# Reshaping a nanobody against a bacterial nucleotidyltransferase domain

Our target is a nucleotidyltransferase domain-containing protein from bacteria.

Here is its sequence: MAKKKIKTIIEYLKNLLEKRGFEIDKIILFGSYVRGNYREDSDVDIVVISKDFSGKDIFERAKMLGDIEWLLMEKFLIPLDIITMSPEDFKKGISPISQYAKEGEVIYG

And here is our starting nanobody, numbered sequentially along the chain: QVQLVESGGGLVQAGGSLRLSCTASGRTIFTKLNAWFRQAPGKEREFLATVFWNSGFTYYMDSVKGRFTISRDKGKNTVYLQMDSLKPEDTAVYYCTALVSGPGVEDYWGQGTQVTVSS

This is the structural model for those sequences.
Amino acid sequence: MAKKKIKTIIEYLKNLLEKRGFEIDKIILFGSYVRGNYREDSDVDIVVISKDFSGKDIFERAKMLGDIEWLLMEKFLIPLDIITMSPEDFKKGISPISQYAKEGEVIYG
Amino acid sequence: QVQLVESGGGLVQAGGSLRLSCTASGRTIFTKLNAWFRQAPGKEREFLATVFWNSGFTYYMDSVKGRFTISRDKGKNTVYLQMDSLKPEDTAVYYCTALVSGPGVEDYWGQGTQVTVSS
């Protein structure tokens, strides 16, 4: 998948989140697309960092996103995961996923 | 509609291991993630771990990190919870969940499987 298409997807995602009232700190791309070894069927791994996720577990945060992943799949025909973090969790860097996110490419923020 | 069936619960001695399975059946449009929760008698339901369906990324609460491993098998439509180094405090009913997206979002829950850890 071309990097131009991924940036288009991220811009669309950012607009959806903002319309739903989220205040976005950062959007980070990571995984195979950052390493440059992706294929057409590779999953897109996206981290959204927002203070709106503070004090909530990852299951509750995923529910807060609603149907965003489904809408992105419908529009762009790409399977993707959106992983949520608070700014505090990202800064602390304790979990494996936060460590991978720090190595990712910041697309917004 | 999604139906989730847990299995693999039972009685085990402290320090032992169990592997829980959770198989999804029925109509699924788009699974975002699966998770495991537990509820001990007289306590609130506790989130334990999650796995994202597409990427396989996992997240664990500190209470189970290093002892429990969540995984999924897309081909079998099944989620697992490998529980090692079990303690009496792990005694609870364990629930698997699926967070499913389509038009809207819905969470589906199994009926639960009992895990009892004796000292």

Every structure and every effect of a sequence change that we discuss is computed rather than measured.

## Candidate 1: K32S, F57Y, Y59K

The complex bearing K32S, F57Y and Y59K is predicted to be far looser than with our first reference, the starting design. In that design, binder Lys32 forms a salt bridge with target Glu69, while binder Phe57 and Tyr59 cover a patch including target Ile58, Ile83 and Ile97. The candidate cannot be placed reliably on the target, so we cannot tell which replacement matters. We keep the starting design.

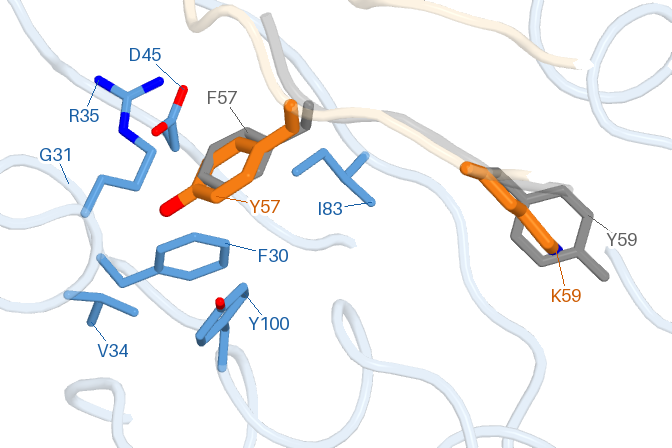
F57Y and Y59K near target Phe30, Asp45 and Ile83, with old side chains in gray, new ones in orange and target residues in blue. Only one of the repeated predictions is pictured each time, with dashes for its possible hydrogen bonds; the text counts only contacts that most of the models share.

## Candidate 2: N54R, L99E, P103Y

Predicted affinity following N54R, L99E and P103Y turns out much lower. Again, we have no trustworthy arrangement to inspect. Binder Leu99 normally rests against target Phe59, Ala62 and Lys63, and burying a carboxylate there could be costly, but the other replacements may share the blame.

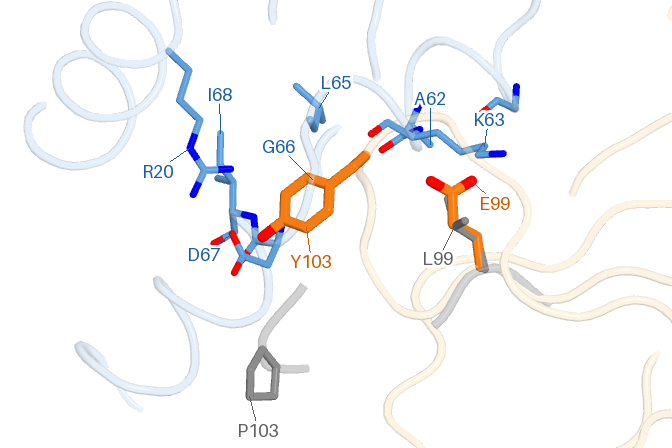
P103Y and L99E laid onto the earlier design's pose, near target Phe59, Ala62, Lys63 and Asp67.

## Candidate 3: F52S, S55R, G104R

With F52S, S55R and G104R introduced, the computed affinity falls. Binder Arg55 trades serine's hydrogen bonds to target Asp81 for salt bridges with Asp43 and Asp45. Meanwhile, binder Ser52 cannot reach target Ile58 and Ile83 as phenylalanine does, and binder Arg104 loses glycine's backbone hydrogen bond to target Asp67. The new charge pairs apparently do not cover those losses.

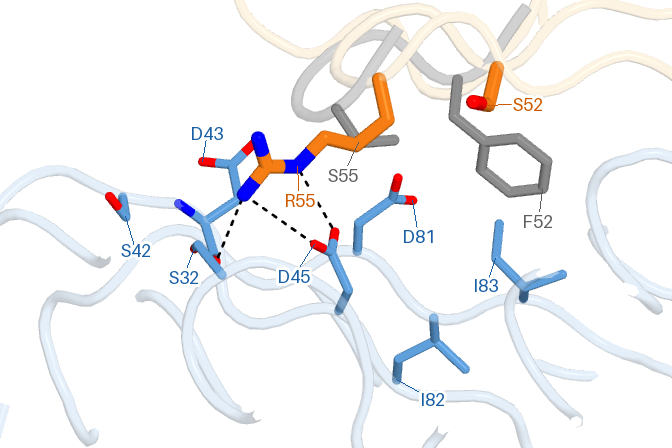
S55R and F52S beside target Asp43, Asp45, Asp81 and Ile83.

## Candidate 4: N54F

The N54F variant's predicted affinity for the target increases. In the binder's CDR2 loop, Asn54 hydrogen-bonds to target Asp81 and the backbone of Leu80. Phenylalanine instead lies against target Pro79 and Asp81, and bonds to Asp81 through its own backbone. The likely benefit is extra buried surface with a polar link still in place. We carry N54F forward in our new reference.

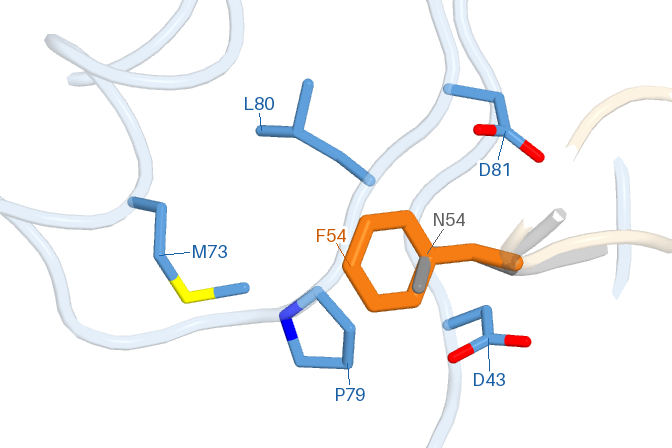
N54F beside target Pro79, Leu80 and Asp81.

## Candidate 5: K32Y

Swap in K32Y and we expect a weaker binder. Lys32, in the binder's CDR1, pairs with target Glu69 and hydrogen-bonds to the backbone of Ala62 and Gly66. Tyrosine reaches target Leu65 and bonds to the backbone of Ile82, but gives up lysine's polar links. This suggests that a site lined with carbonyls and a carboxylate prefers an ammonium group to a ring.

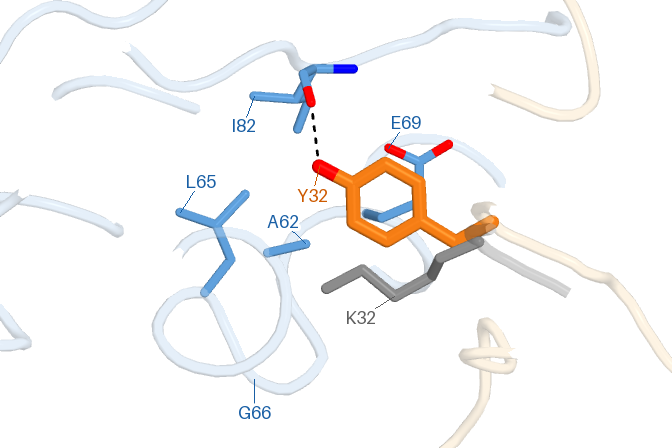
K32Y among target Ala62, Leu65, Gly66, Glu69 and Ile82.

## Candidate 6: G104Q

As for G104Q, the nanobody is predicted to bind worse. Gly104, in the binder's CDR3, makes a backbone hydrogen bond to target Asp67, whereas glutamine finds no lasting partner. Glycine can adopt backbone angles that other residues resist, and this loop may need that freedom.

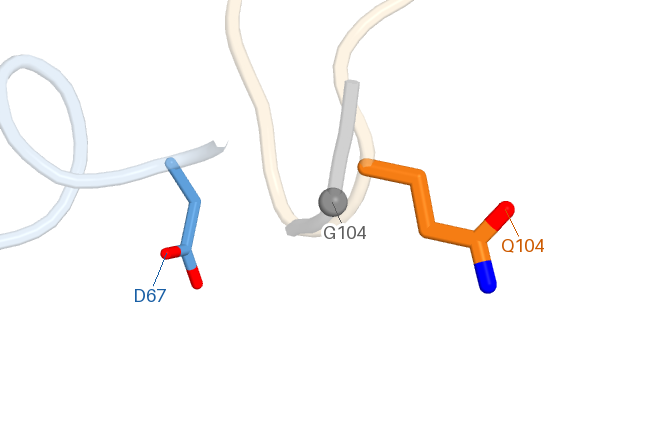
G104Q beside target Asp67.

## Candidate 7: P103M

The complex bearing P103M is modelled as far looser than the reference. Binder Pro103 leans on target Trp70, and methionine lets that contact go. The neighboring bond from binder Gly104 to target Asp67 also disappears, as does binder Trp109's contact with target Phe59. Proline probably both offers a surface to the tryptophan and holds the loop in shape.

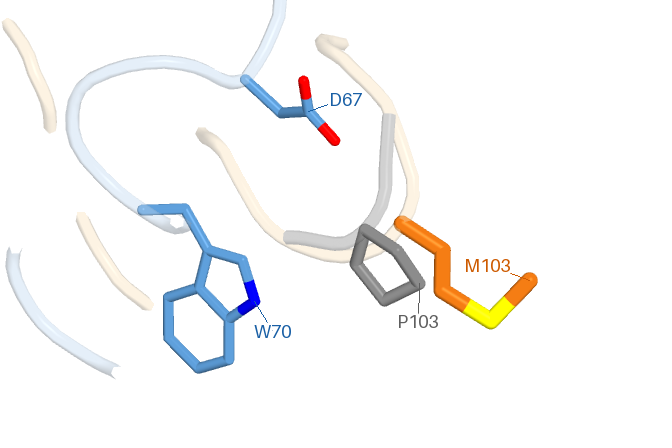
P103M beside target Asp67 and Trp70.

## Candidate 8: Y59R, T97Q, G102S

Computed affinity following Y59R, T97Q and G102S turns out much lower. Binder Arg59 loses tyrosine's contact with target Ile58, and the binder's framework Phe47 also leaves target Asp57 and Ile58. Binder Gln97 still meets target Phe59, and binder Ser102, like glycine, only grazes the surface. New polar links appear elsewhere, but seem a poor exchange for uncovering a hydrophobic residue.

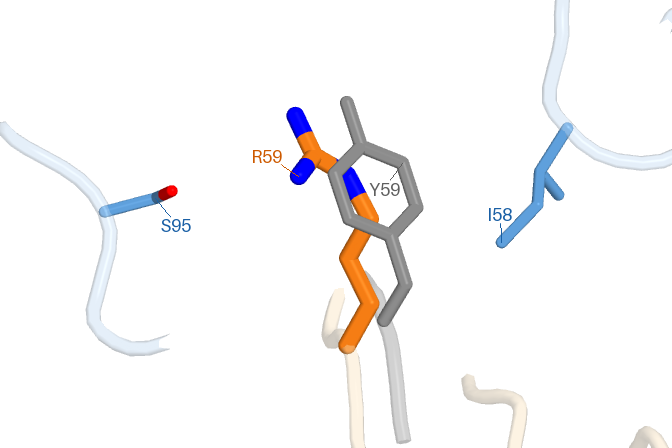
Y59R near target Ile58 and Ser95.

## Candidate 9: K32R, Y59Q, G102R

With K32R, Y59Q and G102R introduced, predicted affinity falls sharply. The local contacts do not explain this: binder Arg32 keeps lysine's partners, binder Gln59 stays on target Ile58 and adds a hydrogen bond, and binder Arg102 settles against target Trp70. Our best clue lies elsewhere, since binder Phe54 and Gly104 lose their backbone bonds to target Asp81 and Asp67, respectively.

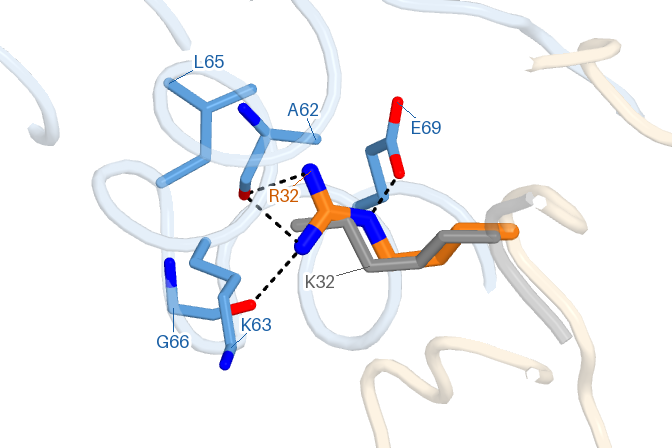
K32R among target Ala62, Gly66 and Glu69.

## Candidate 10: S101D

The S101D variant's modelled affinity decreases. Binder Ser101 touches target Asp67; aspartate instead engages target Trp70 and brings its negative charge close to Glu69. Binder Gly104 also loses its bond to target Asp67. Repulsion from this acidic stretch is a plausible cause.

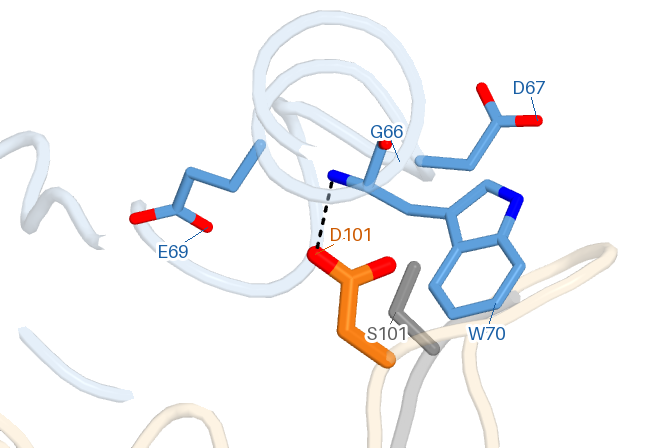
S101D near target Asp67, Glu69 and Trp70.

## Candidate 11: F30Y, F52V, F54Y

Swap in F30Y, F52V and F54Y and the prediction is a much weaker binder. Binder Tyr30 loses touch with target Glu69, and binder Tyr54 reaches target Asp43 but drops the backbone bond to Asp81. Binder Val52, like serine earlier, falls short of target Ile58 and Ile83. That makes the lost ring a reasonable suspect, although we have not isolated it.

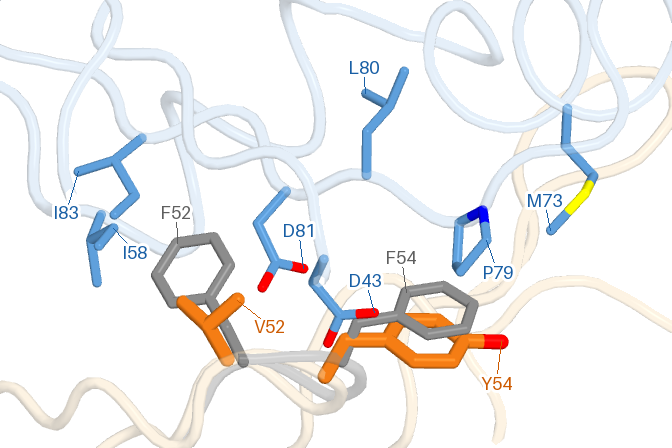
F54Y and F52V near target Asp43, Ile58, Pro79, Asp81 and Ile83.

## Candidate 12: F30Y, W53R, F57I

As for F30Y, W53R and F57I, the nanobody is predicted to bind better. Binder Ile57 keeps target Ile83 and Ile97 and adds the target's Phe30, so a branched hydrophobic side chain seems to fit well. Binder Arg53, like tryptophan, only brushes target Asp81, and binder Tyr30 keeps target Trp70 while leaving Glu69 and Met73. Binder Phe54 also spreads onto target Asp43 and Leu80. We cannot divide the credit, and all three replacements enter the reference.

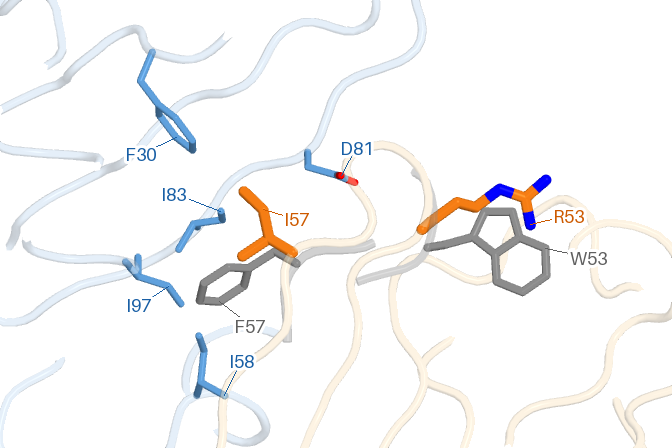
F57I and W53R near target Phe30, Asp81, Ile83 and Ile97.

## Candidate 13: L99F

The complex bearing L99F is expected to be far looser than the reference. The new ring touches the same target residues as leucine: Phe59, Ala62 and Lys63. But notice its neighbors. Binder Lys32 loses its hydrogen bonds to the target backbone, and binder Gly104 lets go of target Asp67. The extra bulk may wedge the surfaces apart.

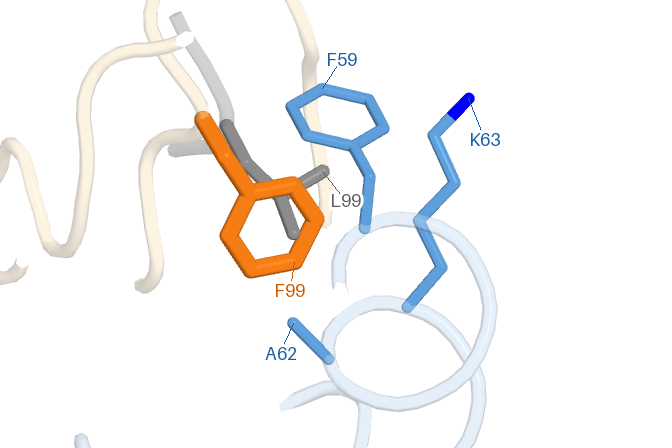
L99F against target Phe59, Ala62 and Lys63.

## Candidate 14: N34Y, E106S, D107E

Predicted affinity following N34Y, E106S and D107E turns out higher. Binder Glu107 keeps aspartate's salt bridge to target Lys63 and its contact with Phe59, and the longer side chain now also lies along that lysine. Binder positions 34 and 106 make no consistent contact before or after. Elsewhere, binder Tyr30 gains a hydrogen bond to target Glu74, and binder Ser101 bonds to the backbone of target Trp70. Either added reach or indirect loop adjustments could be responsible. This candidate becomes our reference.

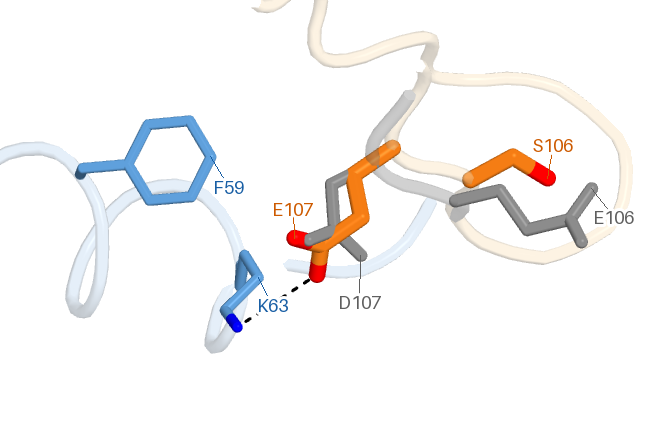
D107E and E106S near target Phe59 and Lys63.

## Candidate 15: L99F

With L99F introduced into this updated reference, computed affinity falls steeply. Binder Phe99 again keeps leucine's partners, while binder Lys32 abandons the backbone of target Ala62 and Gly66, this time for that of Ile82. The bond from binder Gly104 to target Asp67 goes too. Seeing this in two backgrounds strengthens the case for a size limit.

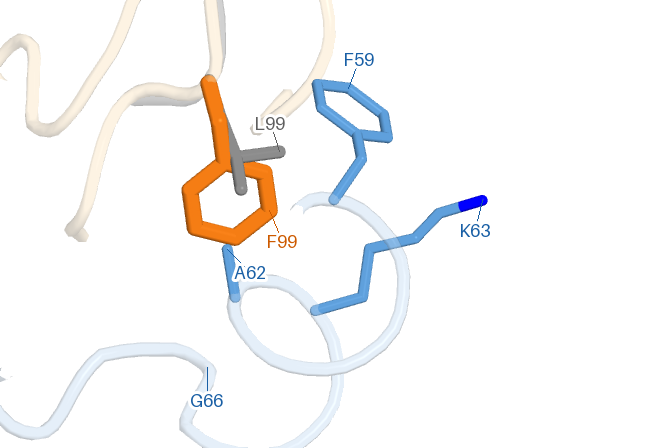
L99F near target Phe59, Ala62, Lys63 and Gly66.

## Candidate 16: K32E, S55E, Y59F

The predicted affinity of the K32E, S55E and Y59F variant decreases greatly. Binder Glu32 faces target Glu69 with a like charge in place of a salt bridge, and binder Glu55 sits close to target Asp43 and Asp45. Binder Phe59 keeps target Ile58 but loses Ile97. Repulsion at the acidic patches is the natural reading, though the replacements come together.

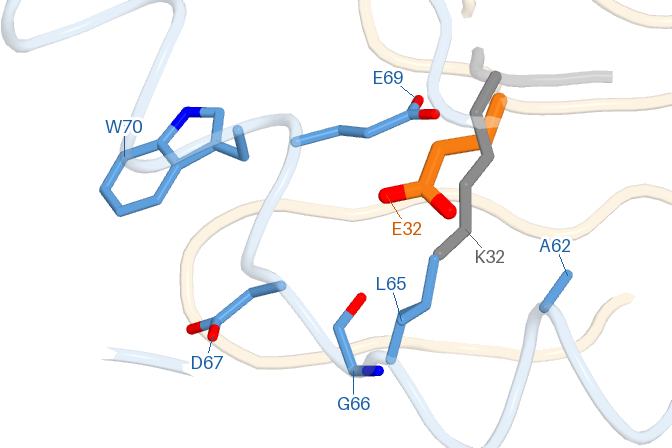
K32E among target Ala62, Gly66, Asp67 and Glu69.

## Candidate 17: R53K, F54P, S101D

Swap in R53K, F54P and S101D and we expect a far weaker binder. In the reference, binder Phe54 spans target Asp43, Met73, Pro79, Leu80 and Asp81. Proline touches only Asp81 and, having no amide hydrogen, cannot donate a backbone bond. Binder Asp101 again approaches target Glu69, while binder Lys53 gives up only a glancing contact. Lost packing and repulsion may both contribute.

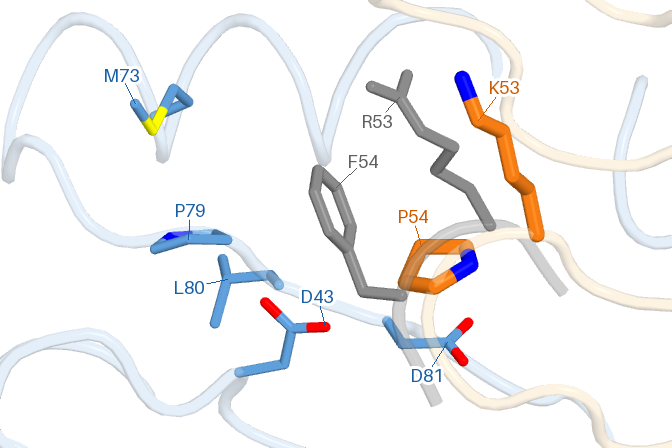
F54P and R53K near target Asp43, Met73, Pro79, Leu80 and Asp81.

## Candidate 18: K32Y, F54N, P103R

As for K32Y, F54N and P103R, the nanobody is modelled as binding much worse. Binder Tyr32 again forfeits the salt bridge to target Glu69, and binder Asn54 recovers its original hydrogen bonds at the expense of the ring's broad contact. Both choices fare worse in our earlier single comparisons. Binder Arg103 still touches target Trp70, but binder Gly104 loses target Asp67.

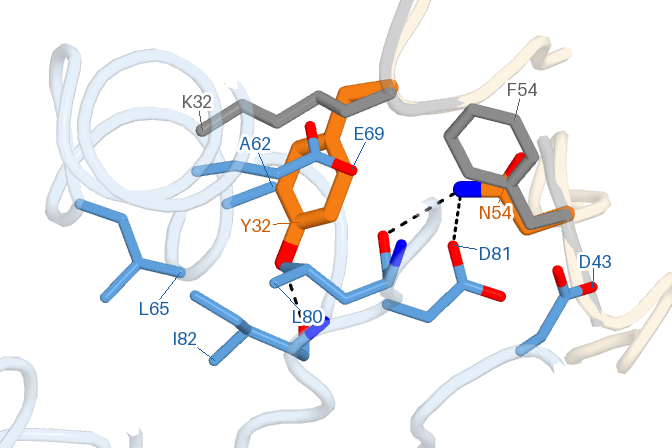
K32Y and F54N near target Ala62, Glu69, Leu80, Asp81 and Ile82.

## Candidate 19: K32F, F52Y, L99F

The complex bearing K32F, F52Y and L99F is predicted to be far looser than the reference. Binder Phe32 touches target Ala62 and Glu69 without any of lysine's polar links, and binder Tyr52 loses target Ile58. Binder Phe99 keeps leucine's partners, but binder Gly104 again releases target Asp67. Since L99F is very costly alone, we cannot say how much the others add.

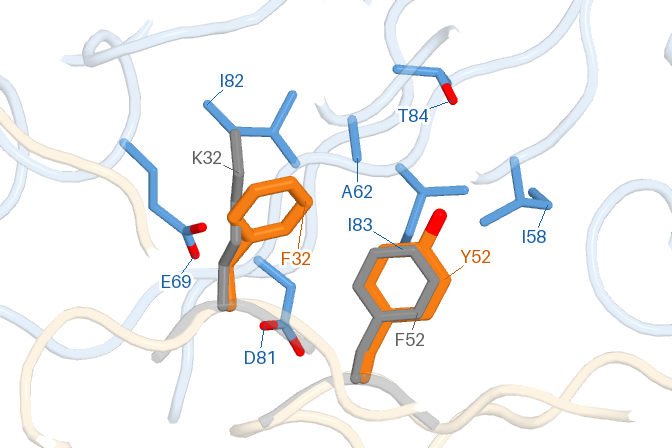
K32F and F52Y near target Ile58, Ala62, Glu69, Asp81 and Ile83.

## What this target wants from a binder

Our best design is candidate 14, which carries F30Y, N34Y, W53R, N54F, F57I, E106S and D107E and is predicted to bind far better than the start.

Here is its sequence: QVQLVESGGGLVQAGGSLRLSCTASGRTIYTKLYAWFRQAPGKEREFLATVFRFSGITYYMDSVKGRFTISRDKGKNTVYLQMDSLKPEDTAVYYCTALVSGPGVSEYWGQGTQVTVSS

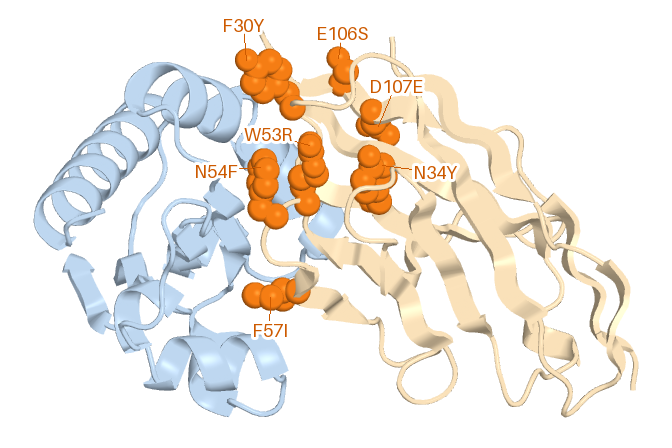
The whole final complex, with the target in pale blue, the binder in pale orange and side chains that differ from the start as orange spheres.

So what do the predictions favor? First, they favor covering the target's hydrophobic residues. Binder Leu33, Ala35, Phe37, Phe47, Thr97 and Leu99 surround target Phe59, and position 99 prefers leucine to the bulkier phenylalanine. Binder Phe52, Ile57 and Tyr59 cover the patch formed by target Ile58, Ile83 and Ile97, although our evidence for those choices comes from combined replacements. Binder Phe54, beside target Pro79 and Asp81, is the one gain we can assign to a single replacement.

Second, they favor well-placed polar links. The binder does best with lysine at 32 for target Glu69 and the nearby backbone, serine at 55 for target Asp81, and an acidic residue at 107 for target Lys63. Binder Tyr30 and Pro103 meet target Trp70, while binder Gly104 bonds to target Asp67; every candidate seen to lose that bond fares worse.

Finally, the predictions argue against acidic residues at binder positions 32, 55 and 101, rings at 32 and 99, small side chains at 52, and replacing Pro103 or Gly104. When a replacement seems to keep its own contacts, we should still check whether its neighbors keep their hydrogen bonds.